A tryptophan, set beside an arginine on a helix, marks the binding site on the target, an SMc04008-like domain-containing protein. The binder is a helical minibinder of 74 residues.

Target sequence: MDDQTRIELEAAAFRTLRAHLMEKRTDVQNIDLMNLAGFCRNCLSRWYQEAANERGIDMSKDEAREIYYGMPYDDWKAQNQTAASAEQQRDFKKSFAENVGDKG

Starting binder sequence: SERERYRRAREYVREVRADRGRSVEELRAAAKRVMELQGVPPSPAVSAEFDRMDEDDLREYFEEADQYLAALLQ

Predicted starting complex, target first:
């Protein structure tokens, strides 16, 4: 496998991870991710920024967060922090696959 | 109990949020303490992630933590 194909596969996997955390599991909070996995959404956007800076791309924290979140971070936070419920957080292991199928 | 751990963690989070005089280093230590109070002490790798957060990241973390813990306690 050549380097370009490897890069494309890694990017596709990252997009899937991003979509899962940012769009499908907005009920899971960053503290929850830190407790279980040791990283959170803000960690992922920082890793993106760091990778850019290592490659000589001058990227600010806000630029990386906007790229990663798909919108300005404050806008994402306002939309998604109010959407999460206590019930979803409390029962995530029991109900996340069965009861969180449709937001609307 | 687990509920008591969450209550103590939330009390601490609220104290940290109210204390605007904390340095970034103090906020990093506080975030690690929040995990300890929940009964899930951070590994060195997790601690390193907190140590890479700036003040805005940490204040956002405490804001989310307050909401999260409040919801768990209801």
């Amino acid at each position: 496998m050549d380097d370009q194909t490897r890069i494309e596969l890694e990017a596709a996997a990252f997009r899937t991870l991003r979509a899962h955390l940012m769009e499908k599991r907005t009920d899971v909070q960053n503290i929850d991710l830190m407790n279980l996995a040791g990283f959170c959404r803000n960690c992922l956007s920082r890793w993106y920024q760091e990778a850019a800076n290592e490659r000589g791309i001058d990227m600010s924290k806000d630029e990386a967060r906007e790229i990663y979140y798909g919108m300005p971070y404050d806008d994402w936070k306002a939309q998604n922090q109010t959407a999460a419920s206590a019930e979803q957080q409390r029962d995530f292991k029991k109900s996340f696959a069965e009861n969180v199928g449709d937001k609307g | 109990s687990e509920r008591e751990r969450y209550r103590r963690a939330r009390e601490y989070v609220r104290e940290v949020r109210a204390d605007r005089g904390r340095s970034v280093e103090e906020l990093r230590a506080a975030a690690k303490r929040v995990m300890e109070l929940q009964g899930v002490p951070p590994s060195p790798a997790v601690s390193a992630e907190f140590d890479r957060m700036d003040e805005d990241d940490l204040r956002e973390y405490f804001e989310e933590a307050d909401q999260y813990l409040a919801a768990l306690l209801q």

All structures and effects on binding described here are computed, and none is measured by experiment.

At the start, binder helix 3 lies against target M34, G38, R46, W47 and E50, while helix 4 reaches target residues that include I31, D32, K61, R65, Y73 and K77. Each round introduces mutations into the binder that is the running best at that point.

## Round 1: M53Y

Binder M53, in the loop after helix 3, only grazes target M34, C40, C43 and R46. M53Y greatly improves predicted binding and enters the running best. The tyrosine packs against target C43 and R46, suggesting that its ring fills space the methionine leaves open. Binder E64 also gains contacts with target Y73 and K77.

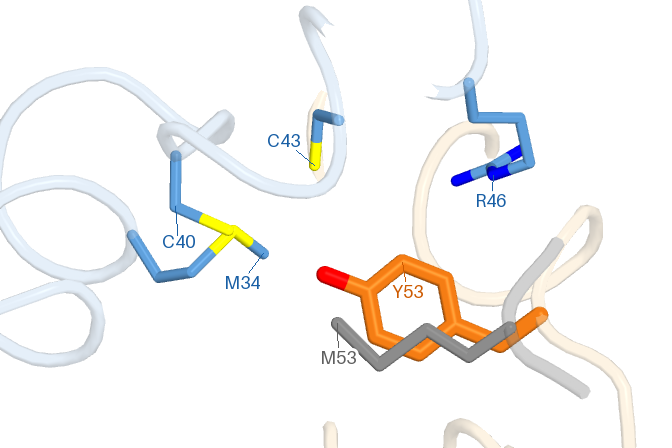
M53Y beside target M34, C40, C43 and R46, with the old side chain gray, the new one orange and target residues blue. Dashes in these pictures mark polar contacts in a single prediction; a bond that most other predictions lack is treated as absent in the text.

## Round 2: V40N, F50V, Q74G

Binder loop residue V40 rests on target N35, F50 in helix 3 rests on target M34, and the terminal Q74 has no lasting contact. The predicted effect on affinity is strongly detrimental, and the variant cannot be placed reliably on the target. Lost hydrophobic packing is a plausible cause, though no mutation is isolated.

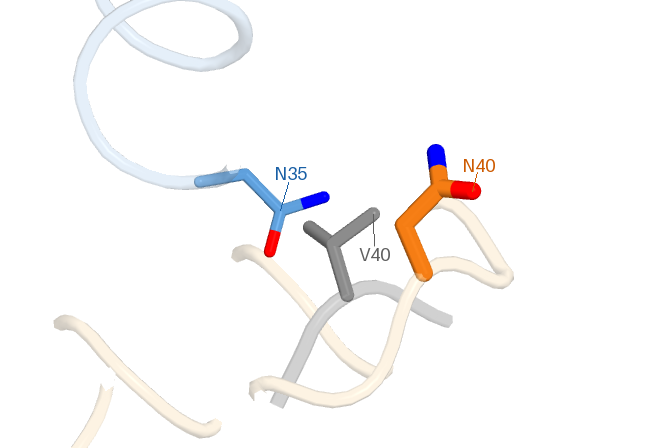
V40N beside target N35.

## Round 3: D57M, Y68H, Q74S

In helix 4, binder D57 forms salt bridges with target K61 and R65, while Y68 covers target Q29, I31 and D32 and hydrogen-bonds to the last. Binder Q74 has no regular partner. Versus the running best, the variant is predicted to bind far worse. No dependable pose emerges, perhaps because a paired charge and a broad ring are lost together.

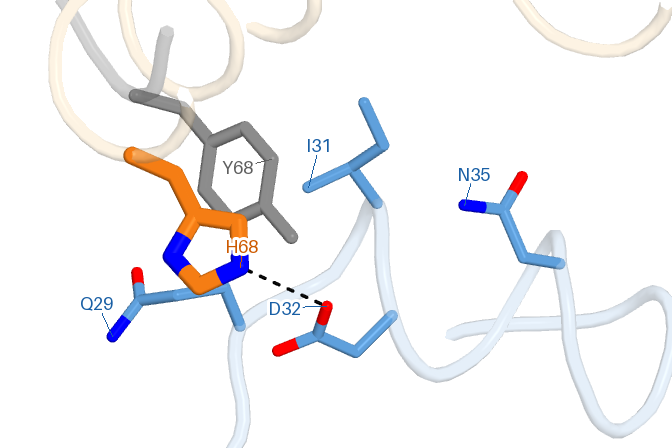
Y68H beside target Q29, I31, D32 and N35.

## Round 4: E49D, R52S, D57E

Binder E49, in helix 3, lies against target C43 and W47, hydrogen-bonds to that tryptophan and pairs with target R46. Binder R52 pairs with target E50, and D57 with target K61 and R65. The computed call on these mutations is worse. Positions 49 and 52 keep only glancing contact, and E57 touches target K61 without a salt bridge. Side-chain length therefore seems to matter even when charge is preserved.

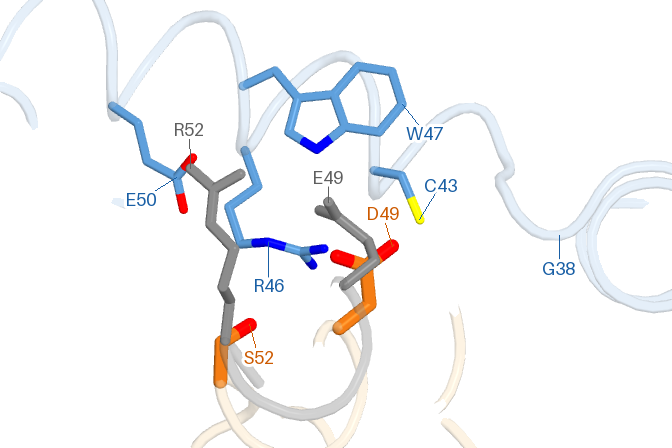
E49D and R52S near target G38, C43, R46, W47 and E50.

## Round 5: R52K, E60Y, A71Y

Binder R52 pairs with target E50. In helix 4, E60 pairs with target R65 and rests on target Y73 near the like-charged D74, while A71 brushes target Q89. The modelled binding verdict is much worsened, with no trustworthy pose. Losing the acid at position 60 or adding bulky rings could be responsible.

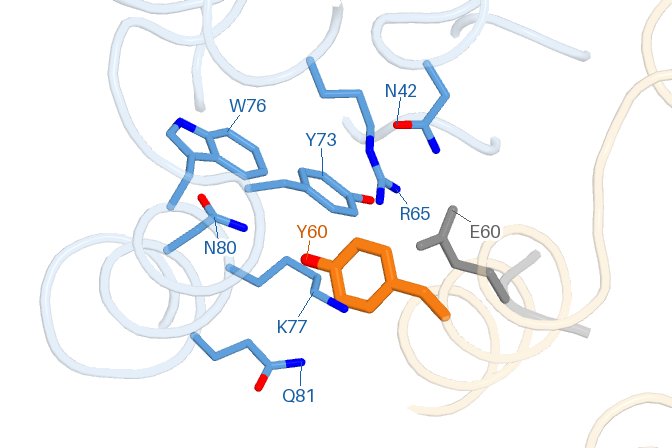
E60Y among target N42, R65, Y73, W76 and K77.

## Round 6: E49F

Binder E49 engages target C43, R46 and W47. Introducing E49F brings a decline in predicted binding. The ring packs against target G38 and W47 but cannot supply the salt bridge or hydrogen bond, so packing alone appears to be a poor substitute for the glutamate.

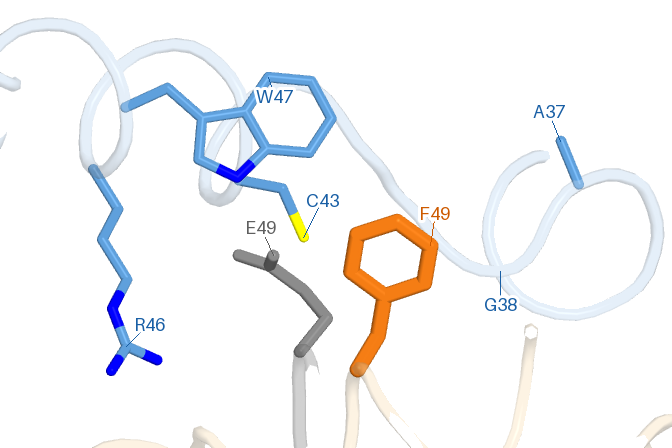
E49F near target G38, C43, R46 and W47.

## Round 7: F50L, Y61H, E64K

Binder F50 sits on target M34. In helix 4, Y61 sits on target I31, and E64 hydrogen-bonds to target Y73 and pairs with target K77. Together the mutations greatly weaken predicted binding. L50 retains its packing, but H61 and K64 merely skim target I31. Reversing the charge beside a target lysine is a likely contributor.

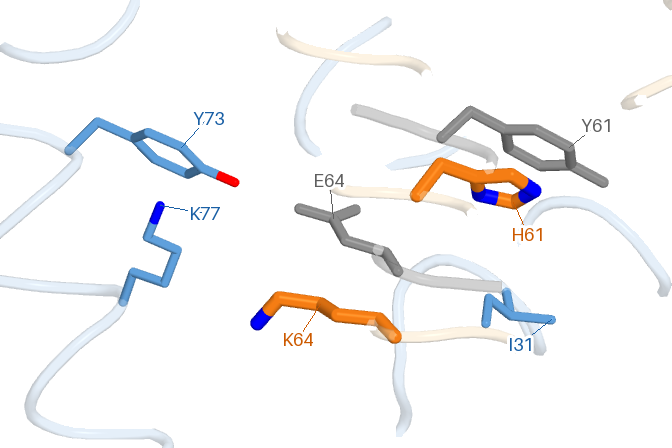
E64K and Y61H with target I31, Y73 and K77.

## Round 8: Q38I, Y68R

Binder Q38, in helix 2, hydrogen-bonds to target N35, and Y68 lies across target Q29, I31 and D32. The expected effect on affinity is severely detrimental. The variant has no reliable placement, so contacts cannot show whether the missing amide or the missing ring matters more.

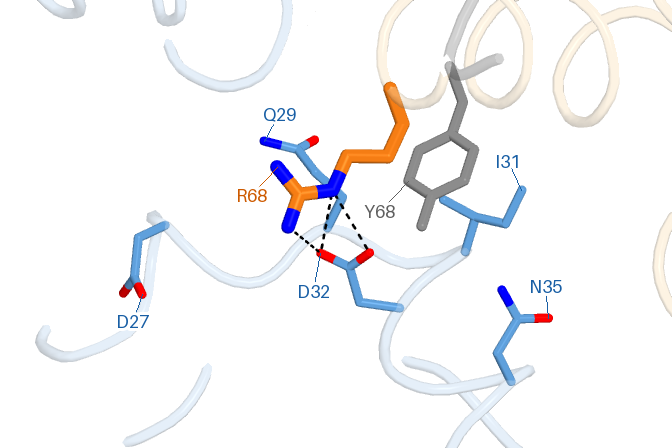
Y68R near target D27, Q29, I31, D32 and N35.

## Round 9: Y6K, E49F, L72I

Binder Y6 in helix 1 and L72 in helix 4 make no consistent target contact, whereas E49 holds target C43, R46 and W47. This variant is expected to bind far worse than the running best, and its pose is uncertain. The loss exceeds that of E49F alone, so the other mutations may disturb the binder's own fold.

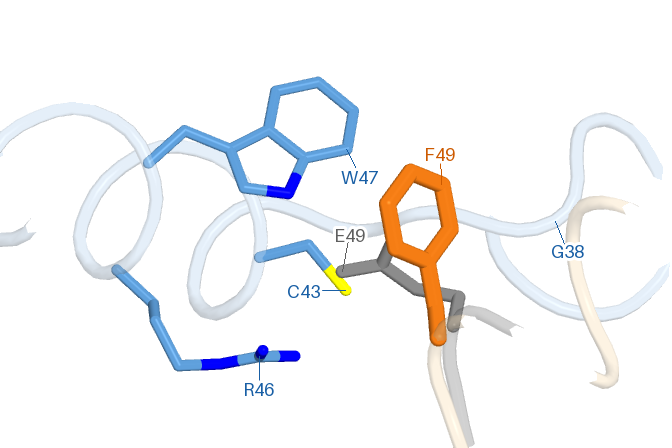
E49F near target G38, C43, R46 and W47, with the variant laid onto the earlier design's pose.

## Round 10: V46A, Q67H

Binder V46, in helix 3, presses on target G38, and Q67 in helix 4 has no stable partner. The computed call is better, and both mutations join Y53 in the running best. A46 only grazes target M34 and G38, and H67 makes no lasting contact, so the contacts do not explain the gain.

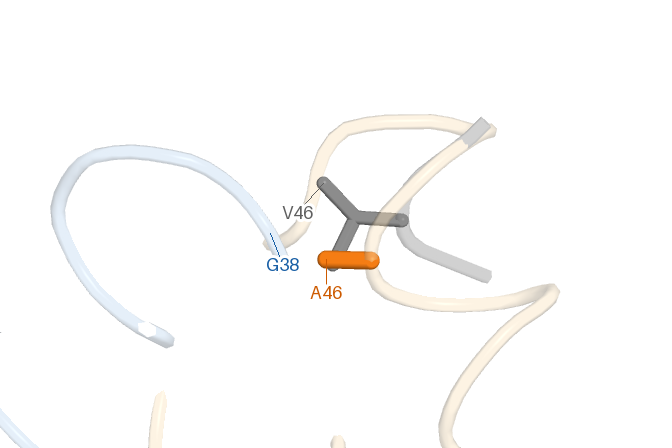
V46A beside target G38.

## Round 11: E49Y, E64D, A71S

Binder E49 contacts target C43, R46 and W47, E64 contacts target Y73 and K77, and A71 has no regular partner. The verdict on predicted binding is sharply worsened. D64 keeps its polar bonds but loses its packing, and S71 brushes target Q29. Y49 still hydrogen-bonds to target W47 but gives up the salt bridge, while binder Y53 loses its packing. These losses around target R46 probably contribute.

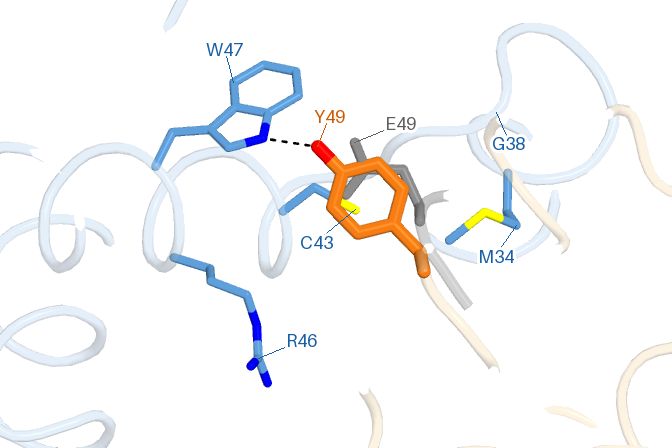
E49Y among target M34, G38, C43, R46 and W47.

## Round 12: D54W, E64N, Y68H

Binder loop residue D54 pairs with target K61, E64 engages target Y73 and K77, and Y68 covers target Q29, I31 and D32. Introducing these mutations gives a steep decline in modelled binding. The pose shifts, with W54 against target R46, Q49 and K61, N64 disengaged, and H68 preserving the tyrosine's contacts. Removing acids that face target lysines is the likeliest cost.

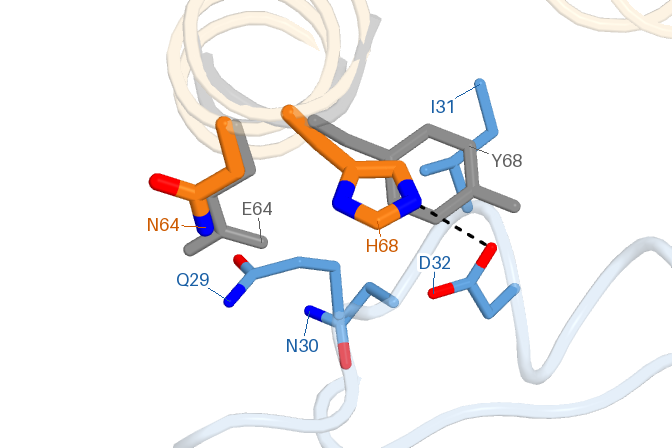
Y68H and E64N near target Q29, N30, I31 and D32, with the old binder laid onto the new pose.

## Round 13: R20E, Y53M, E60D

Binder loop residue R20 has no lasting target contact, and Y53 rests on target C43 and R46. Binder E60 pairs with target R65 and touches target Y73 near D74. The mutations improve predicted binding and are all carried forward. D60 keeps the glutamate's contacts and adds a salt bridge to target K77, which also pairs with binder E63 in place of E64. E20 remains uninvolved and M53 makes only faint contact, so the rearranged charges may outweigh the loss of the tyrosine.

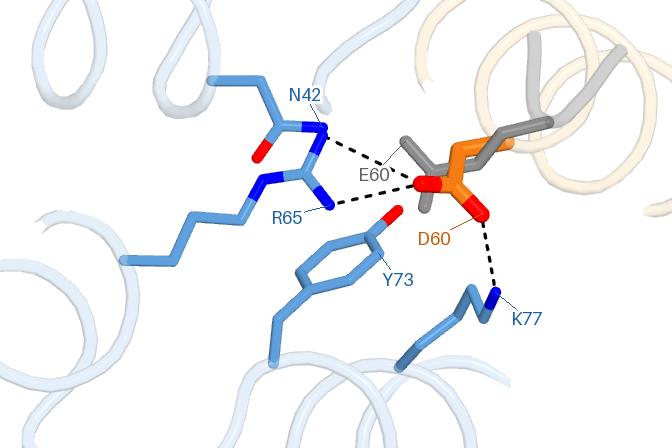
E60D with target N42, R65, Y73 and K77.

## Round 14: A45L, E63Q

Binder A45, in helix 3, skims target G38, while E63 in helix 4 packs and pairs with target K77. The computed effect on affinity is strongly detrimental. L45 adds little contact, Q63 only brushes target Q81, and binder D60 loses its salt bridge to target R65. Neutralizing position 63 may unsettle the surrounding charge network, although the leucine could share the blame.

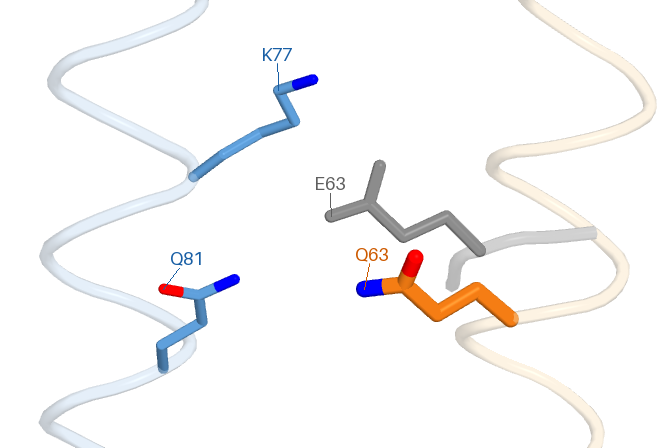
E63Q beside target K77 and Q81.

## Round 15: D60E

Binder D60 bridges target R65 and K77 and rests on target Y73. Versus the running best, D60E is predicted to bind far worse. The glutamate keeps target R65 and hydrogen-bonds to target N42, but leaves Y73 and K77. This isolated reversal suggests that the shorter acid fits better in this background, and points to E60D as a source of the gain in round 13.

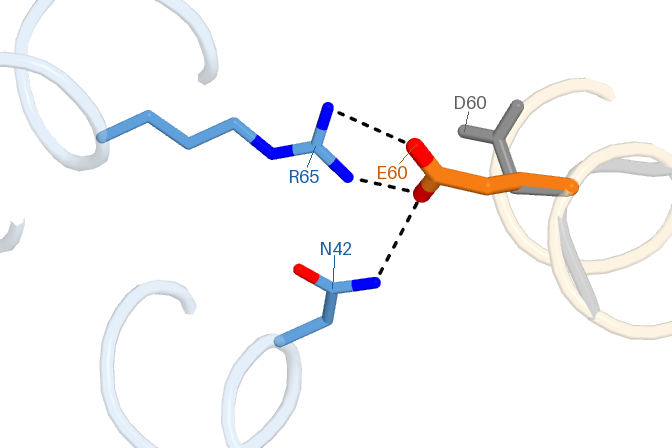
D60E near target N42 and R65, with the old binder laid onto the new pose.

## Round 16: R52L, Y68R

Binder R52 pairs with target E50 but lies near the like-charged target R46, and Y68 spans target Q29, I31 and D32. The modelled call is far worse. In a shifted pose, L52 packs against target R46 and R68 forms a salt bridge with target D32. Binder D60 loses its pairing with target R65, so the new contacts may come at the expense of the wider fit.

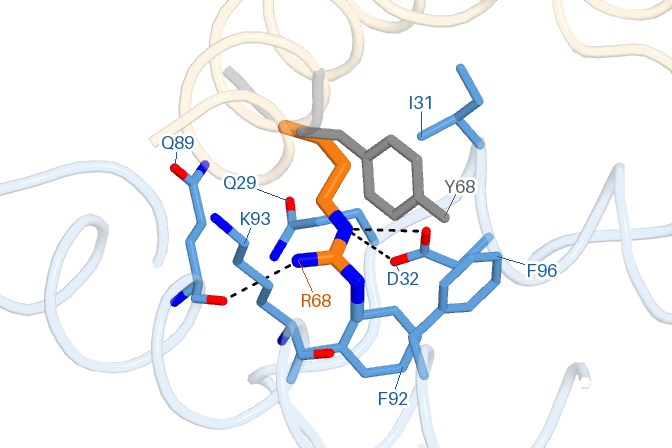
Y68R near target Q29, I31, D32 and Q89, with the old binder laid onto the new pose.

## Round 17: D57Q, Y68I

Binder D57 pairs with target K61 and R65, and Y68 combines packing around target I31 with a hydrogen bond to target D32. The predicted binding verdict is greatly worsened. Q57 only grazes target N42 and R46, while I68 still meets target Q29 and I31 but loses D32. The missing polar interactions at either position could account for the result.

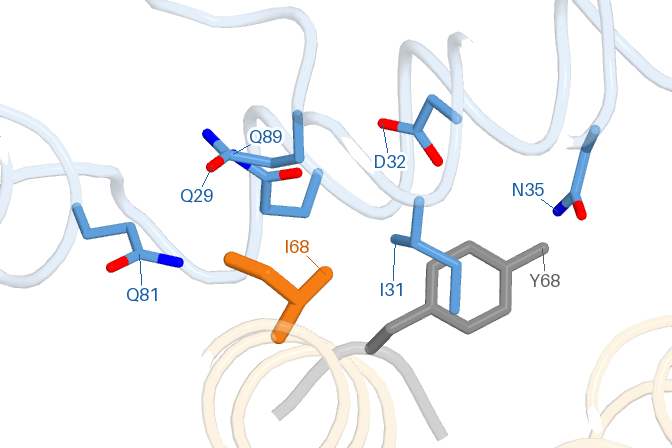
Y68I near target Q29, I31, D32 and N35.

## Round 18: V40S, E49D, A65V

Binder V40 rests on target N35, E49 engages target C43, R46 and W47, and A65 in helix 4 touches target I31. Introducing these mutations yields a large decline in expected binding. S40 and V65 keep their partners, and D49 retains the salt bridge and hydrogen bond but loses the packing. That looser fit may contribute, as may the broken pairing of binder D60 with target K77.

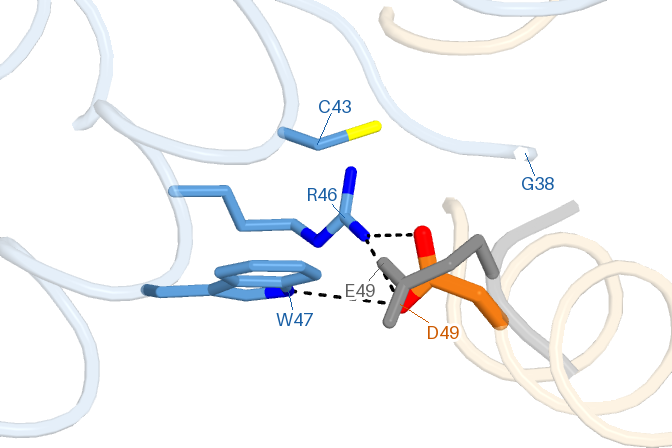
E49D with target G38, C43, R46 and W47.

## The final design and the target's preferences

The best design overall is that of round 13, which is predicted to bind far better than the start and has a confidently modelled interface. It carries R20E, V46A, E60D and Q67H, with position 53 back to methionine.

Final binder sequence: SERERYRRAREYVREVRADEGRSVEELRAAAKRVMELQGVPPSPAASAEFDRMDEDDLRDYFEEADHYLAALLQ

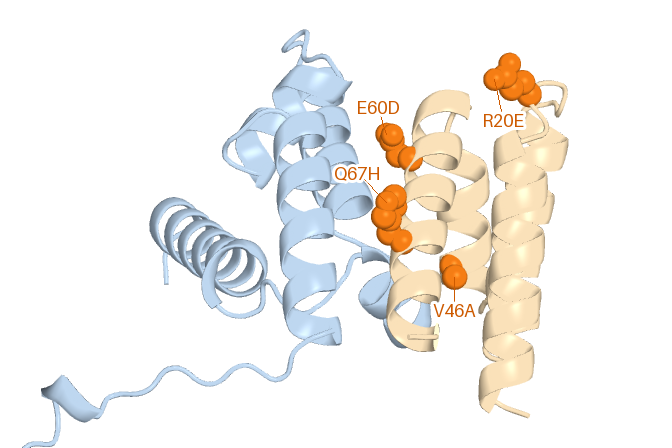
The whole final complex, with the target pale blue, the binder pale orange and side chains that differ from the start as orange spheres.

The predictions favor an acidic binder surface opposite target K61, R65 and K77, supplied here by D54, D57, D60, E63 and E64. The clearest evidence is at position 60, where aspartate is preferred to glutamate. Position 49 instead favors glutamate, which combines a salt bridge to target R46 with packing and a hydrogen bond at target W47. Tyrosine at position 53 helps when position 60 is glutamate, but is untested alongside D60.

Packing completes the modelled interface: binder F50 meets target M34, Y61 and A65 meet target I31, and M35 and V40 meet target N35, to which binder Q38 hydrogen-bonds. Binder Y68 offers both a broad ring and a hydrogen bond to target D32. Support for these side chains is less direct, because none is mutated alone.

The predictions argue against neutralizing or reversing the interface acids, treating aspartate and glutamate as interchangeable, placing an aromatic ring at position 49, or giving up the rings at positions 50, 61 and 68.